Fitting a helical minibinder to an archaeal MoaD/ThiS family protein

The site posed a problem of mixed chemistry: a binder had to cover exposed aromatic and aliphatic side chains while accommodating the charges and backbone groups beside them. The target was a MoaD/ThiS family protein from a Theionarchaea archaeon, possibly a single domain of it, and the binder was a helical protein of 90 residues.

Target sequence: MSDTITLDFPFSVIGVNKSAKSQISLDGTISTVEDLFRHLSTIHEKMVRYFFDEKGEWNSIFNIFINKKSILDLNGEKTVLHPGDVVTVLFPYSGG

Starting binder: DEEELEKIDFGGLPEDDAPARRRLRRVIRRLDRRFKHDPDAALRRIARIVERRVRRVLAGLDVSKETREQIIFEAFFNVVQRLRRARRAQ

The predicted pose of the binder on its target:
Amino acid sequence: MSDTITLDFPFSVIGVNKSAKSQISLDGTISTVEDLFRHLSTIHEKMVRYFFDEKGEWNSIFNIFINKKSILDLNGEKTVLHPGDVVTVLFPYSGG
Amino acid sequence: DEEELEKIDFGGLPEDDAPARRRLRRVIRRLDRRFKHDPDAALRRIARIVERRVRRVLAGLDVSKETREQIIFEAFFNVVQRLRRARRAQ
Repeated sequence: MSDTITLDFPFSVIGVNKSAKSQISLDGTISTVEDLFRHLSTIHEKMVRYFFDEKGEWNSIFNIFINKKSILDLNGEKTVLHPGDVVTVLFPYSGG
Repeated sequence: DEEELEKIDFGGLPEDDAPARRRLRRVIRRLDRRFKHDPDAALRRIARIVERRVRRVLAGLDVSKETREQIIFEAFFNVVQRLRRARRAQ
């Protein structure tokens, strides 16, 4: 069995026609929230501008939650991910 | 006016979405009239709408008061900036 997390990301907001919920394998290269979104950005290049600045440094415009808890209340982008975590990405002014 | 502002997706207005652009243009015209008449009241109205929406989005999530206030402020700032950019493009 692979170690996975659940990603709930609004792909339609970035113009990608993909289901919001998916499973992501935590292989040896994904440890933190930042690692996760850097990995996802290699698959979906449109994500880069929403999570990283021109220098490649973390700069997210989305609010990110792990198991309903904001990463701003944890360790930010350095928050460690564990198998079974549910990572929810919300756009704070697109809630209608 | 508040209902129309709530319908606008400020998080990702696609350039080719003509109905969304028309809705935004209508909101800008109404806000321009209100900003000319009473700019502080217009900003307070935007702030109330943003706060209500963010609190609704955050319902059921585990968010500290400090973080919630930060999220509301950033959302308000982003809405105002997007409205300013849309006005300049008119």

All structures and effects on binding came from a structure prediction model, and are plausible estimates rather than measurements.

In the starting design, R53, V54, V57 and L58 of the binder's third helix lay against target Y93, P92, L90 and F65, respectively. In the following loop, L61 met target F65 and K68, D62 paired its backbone with target K68 and its charge with target K69, and S64 hydrogen bonded to target D73. The fourth helix placed T67 at target L72 and D73, and I71 at target N63. Binder F10, A75 and V79 also gathered around target Y93. Each mutant was made from the best design so far, and every edit refers to the binder.

The R53K/V63T mutant was less likely to bind, by the model, and was set aside. Binder R53 had rested on target Y93, while V63 in the loop only grazed target F65 and D73. Although the edits preserved the charge of one residue and the shape of the other, the mutant could not be placed reliably, and the old contacts offered no clear explanation.

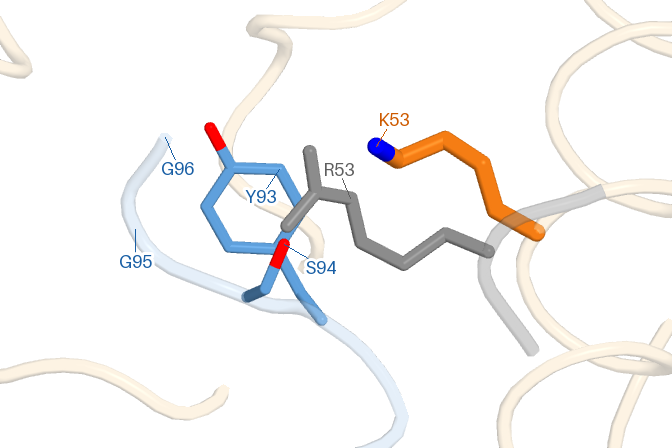
R53K near target Y93 and S94, with the old side chain in gray, the new one in orange and target residues in blue. In every panel, a dashed line is a polar contact in that particular model; the text follows the consensus of the predictions, so the two can differ.

Predicted affinity fell steeply with L58T/A75R, and the starting design was retained. Binder L58 had covered target F65, and A75 had sat against target Y93. No dependable complex emerged. Threonine may have covered the phenyl ring poorly, or arginine may have been too large for a space that held a methyl group.

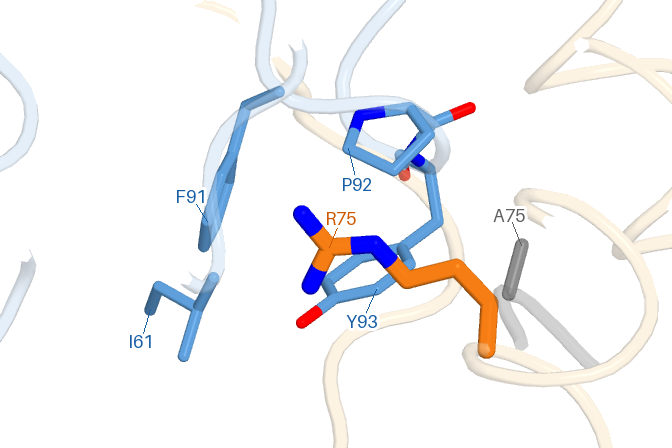
A75R laid onto the earlier pose, near target I61, F91, P92 and Y93.

R52Y/L61Y was computed to be favorable and became the best design so far. Binder position 52, in the third helix, made no lasting contact before or after. In the loop, Y61 kept the leucine's contacts with target F65 and K68 and also reached target T88 and L90. Broader coverage of these strand residues by the aromatic ring was the likeliest explanation, although the edits were not tested separately.

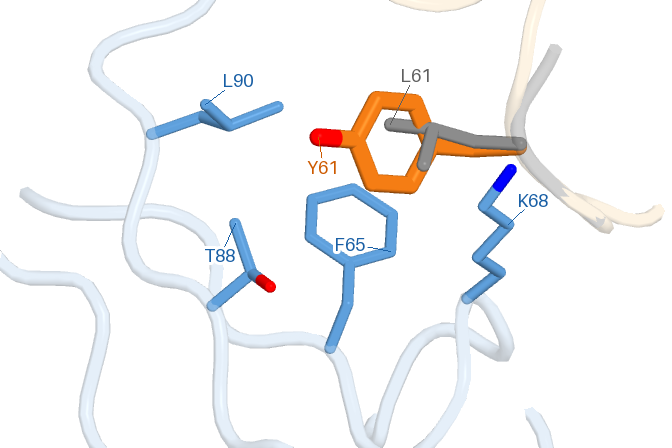
L61Y among target F65, K68, T88 and L90.

V57I/V63W was predicted to impair binding severely and was discarded. Binder V57 had by now settled against target P92, and V63 lay at the fringe of target F65, S70 and D73. Both edits added bulk, tryptophan especially, so crowding was a plausible cause, but there was no trustworthy structure to confirm it.

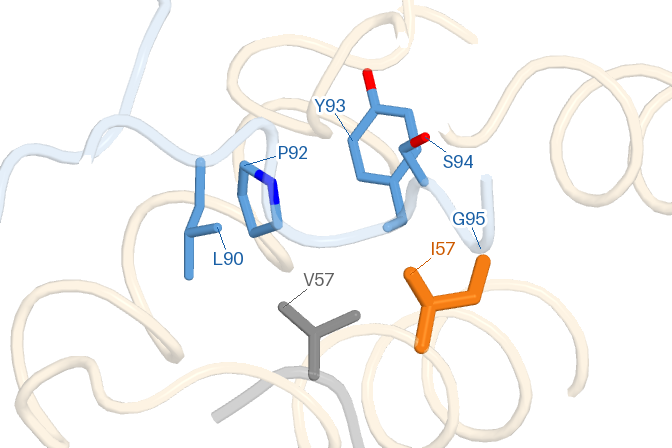
V57I laid onto the earlier pose, near target L90, P92 and Y93.

D9H/G11W left predicted affinity about the same and was not adopted. Both original residues, in a loop near the binder's amino terminus, had only brushed the target's carboxy-terminal tail. Afterwards, binder H9 lay against target S94, W11 against target Y93, and P14 against target R49. These added contacts brought no evident computed benefit.

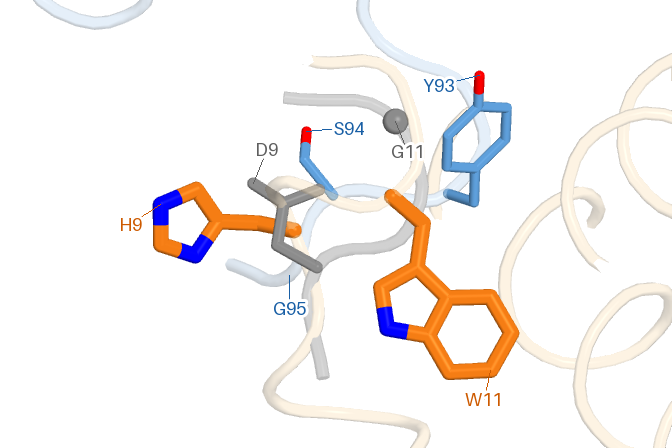
D9H/G11W near target Y93, S94 and G95, with the old binder laid onto the new pose.

F10E/G12I was computed to be roughly neutral and was not kept. Glutamate gave up the contact between binder F10 and target Y93, and isoleucine lost the faint approach of G12 to target F91 and S94. The binder shifted, moving its V57 from target P92 to G95. The phenylalanine in this loop therefore appeared dispensable.

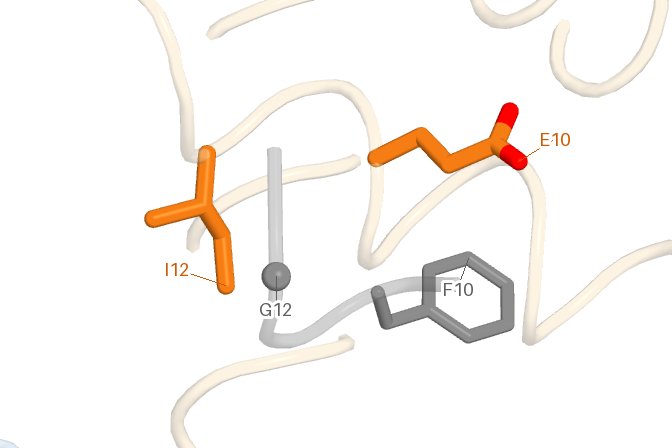
F10E/G12I, with the old binder laid onto the new pose and no target residue close enough to be drawn.

The D62P/R82M mutant was far less likely to bind, by the model, and was dropped. Binder D62 had formed backbone hydrogen bonds with target K68 and S70 while leaning on target K69, whereas R82 in the fourth helix had no regular partner. Proline lacks an amide hydrogen and restricts the backbone, so it may have disrupted this pairing, although the mutant's placement was too uncertain to tell.

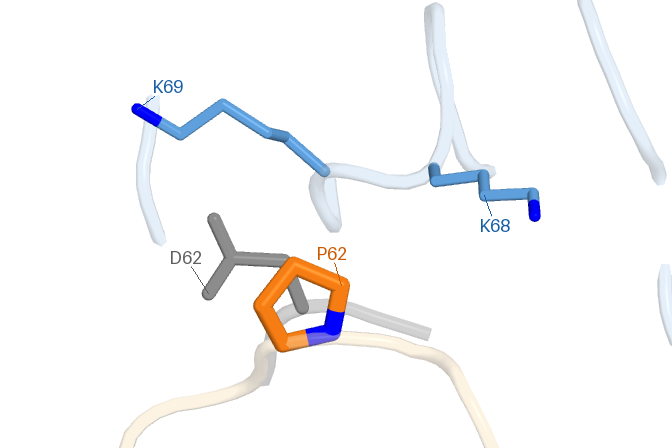
D62P beside target K68 and K69.

L58R/D62Y was computed to be strongly unfavorable and was rejected. The model found no convincing arrangement. Arginine put a charge where binder L58 had met the nonpolar ring of target F65, and tyrosine replaced a small acid next to target K68 and K69. Either mismatch could have been responsible.

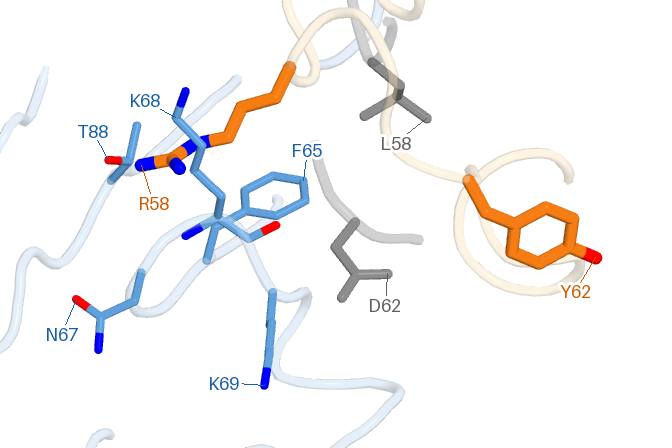
L58R/D62Y laid onto the earlier pose, near target F65, K68 and K69.

With R53M/Y61I, predicted affinity fell sharply, and neither edit was kept. Binder R53 had only skimmed target P92, Y93 and G95, but Y61 had spanned target F65, K68, T88 and L90. No reliable complex was obtained. A shorter, branched isoleucine probably could not replace that ring, though the methionine may have contributed.

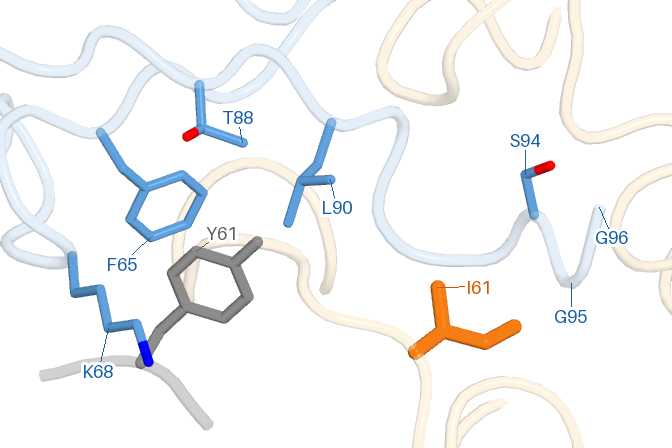
Y61I laid onto the earlier pose, near target F65, K68, T88 and L90.

D9N/V79A made little difference to predicted binding and was not carried forward. Binder position 9 remained peripheral, trading glancing contacts with target S94 and G95 for others with target F91 and Y93. In the fourth helix, alanine no longer reached target Y93 as V79 had, which suggested that this contact was not essential.

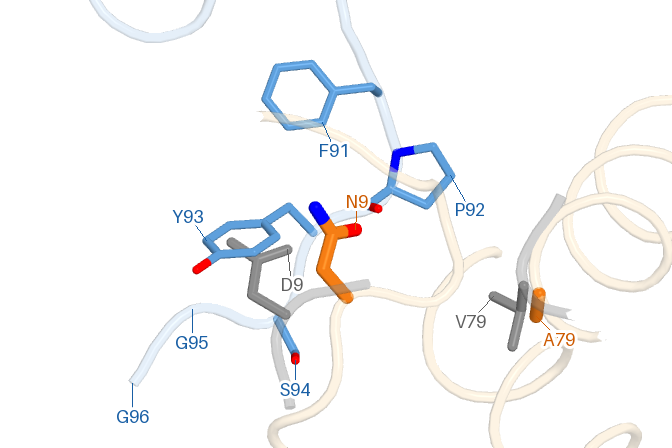
D9N/V79A near target F91, Y93, S94 and G95.

R53M/V79W was predicted to impair binding and was set aside. Binder M53 engaged target Y93 more fully than arginine had, and W79 kept the valine's contact with that ring. However, the binder moved, and its V57 came away from target P92. Fitting both new side chains around one tyrosine may have displaced the helices.

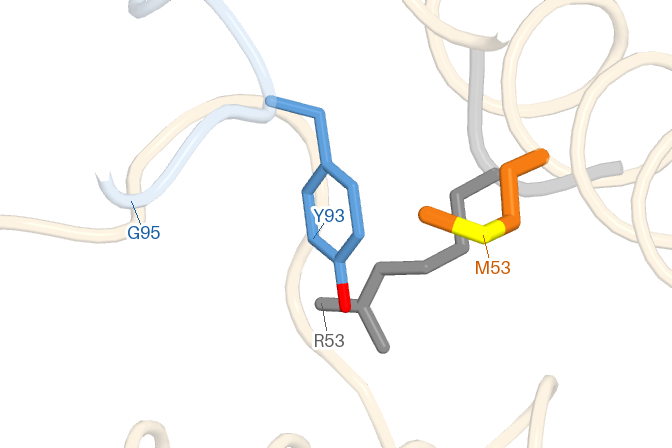
R53M beside target Y93 and G95.

Predicted affinity fell with Y61H/N78D, leaving the best design so far unchanged. Binder H61 still met target F65 and K68 but, unlike tyrosine, missed target T88 and L90. In the fourth helix, D78 stayed against target Y93 and added a hydrogen bond to it. Binder L13 also gained target F62 and F91, and V57 gained target L90. The smaller ring, or the cost of partly burying a carboxylate, may have outweighed these additions.

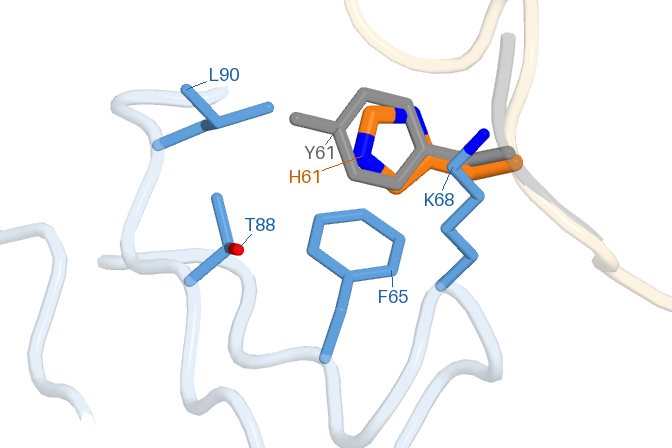
Y61H among target F65, K68, T88 and L90.

By the model, T67K/R82I made binding much less likely, and it was discarded. Binder T67 had nestled against target L72 and D73 and hydrogen bonded to the latter, while R82 had stood clear. Lysine might seem a natural partner for aspartate, but its long chain perhaps could not fit where a short hydroxyl side chain had. The mutant's position remained unresolved.

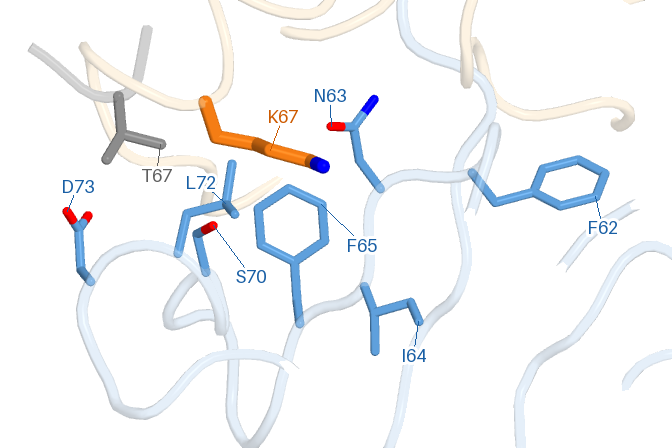
T67K laid onto the earlier pose, near target S70, L72 and D73.

Y61R/D62A produced a large fall in predicted affinity and was rejected. It removed both the binder's ring over target F65, T88 and L90 and its acid beside target K69, and no credible complex remained. The loop also became more positive, which may have repelled target K68 and K69.

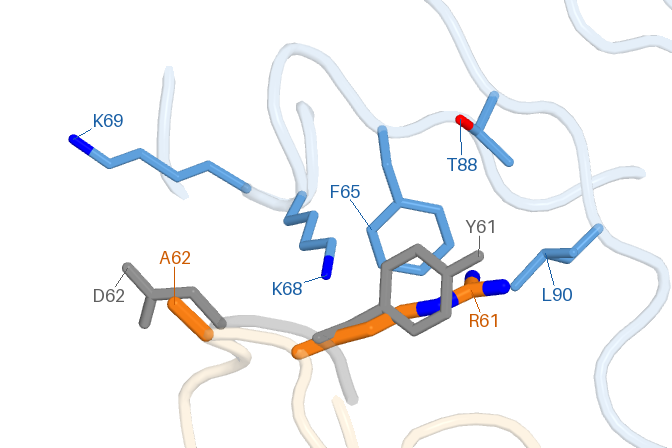
Y61R/D62A laid onto the earlier pose, near target F65, K68, K69, T88 and L90.

S64D/A75V was computed to be highly unfavorable and was not retained. Binder S64 had held target D73 through both backbone and side chain, so aspartate would have set like charges together. Valine may also have crowded target Y93, against which A75 had fitted. Without a well-defined complex, neither explanation could be singled out.

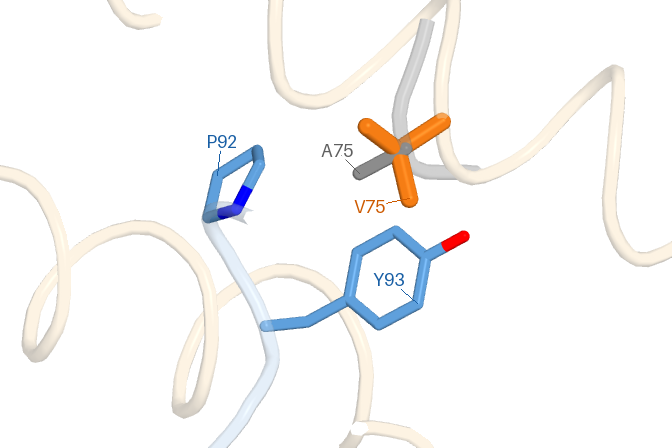
A75V laid onto the earlier pose, beside target P92 and Y93.

Predicted affinity rose with N78R/V79I, and both edits were carried forward. Binder N78 had lain against target Y93, whereas the longer arginine reached target I61, and I79 preserved the valine's contact with target Y93. Elsewhere, binder P14 gained target Y50, and V57 gained target L90. Together the edits seemed to seat the binder across more of the site.

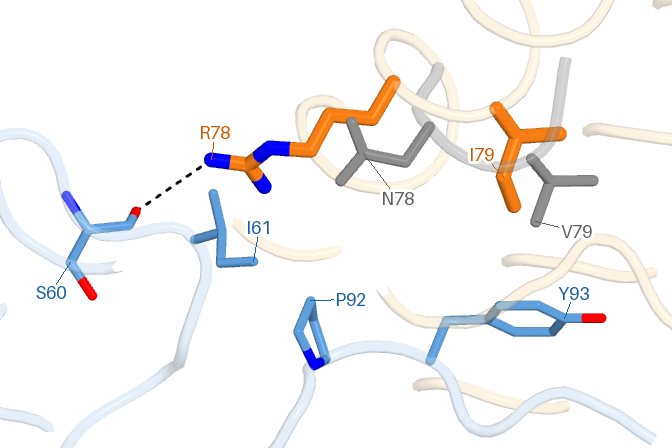
N78R/V79I near target S60, I61, P92 and Y93.

P19A/T67S was predicted to improve binding and was adopted. Binder position 19, in the second helix, had no persistent contact in either form. S67 kept the threonine's hydrogen bond to target D73 and its contact with target L72 but no longer pressed against the aspartate, and binder V63 settled onto target S70. Losing a methyl group may have let the neighboring loop sit closer, or replacing proline may have steadied the second helix.

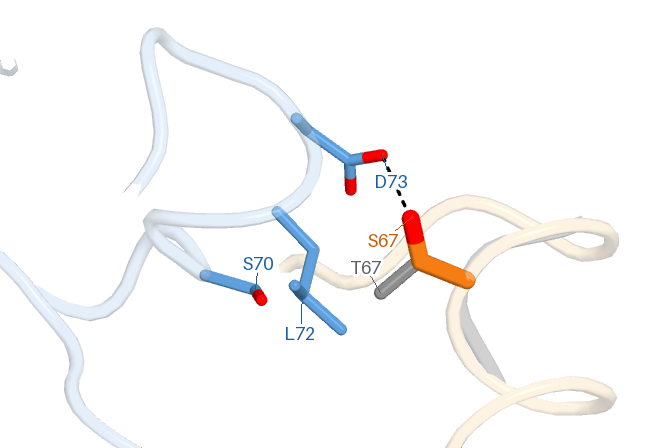
T67S beside target S70, L72 and D73.

The best design overall carried P19A/R52Y/L61Y/T67S/N78R/V79I. It was far more likely to bind than the starting design, by the model, and its interface was predicted with confidence.

Final binder: DEEELEKIDFGGLPEDDAAARRRLRRVIRRLDRRFKHDPDAALRRIARIVEYRVRRVLAGYDVSKESREQIIFEAFFRIVQRLRRARRAQ

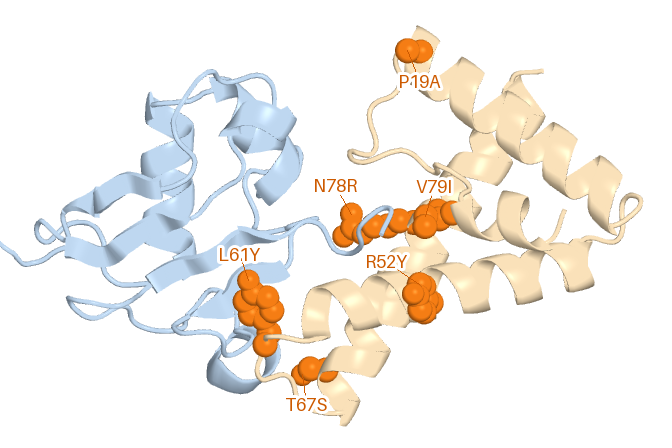
The whole final complex, with the target in pale blue, the binder in pale orange and side chains that differ from the start as orange spheres.

Because edits came in pairs, the preferences of single positions remained inferences. The predictions favored nonpolar cover for the target's strands, with binder V57 on target L90, L58 on target F65, and a tyrosine at 61 reaching across to target T88 and L90. Alongside this, they favored binder D62, paired with the backbone of target K68 and S70 and the charge of target K69, and small hydroxyl side chains at binder 64 and 67 facing target D73.

Around target Y93, the favored design had R53, V54, a small A75 and a medium-sized I79, while R78 lay on target I61 and hydrogen bonded to the backbone of target S60. Binder L13 occupied a patch formed by target V13, I14, Y50, F62 and F91, and E15 made a salt bridge with target R49, although neither position was varied. The mutants that the predictions disfavored included those with polar residues at binder 58, a smaller ring or none at 61, loss of the aspartate at 62, charges at 64 or 67, or added bulk at 57, 63 or 75.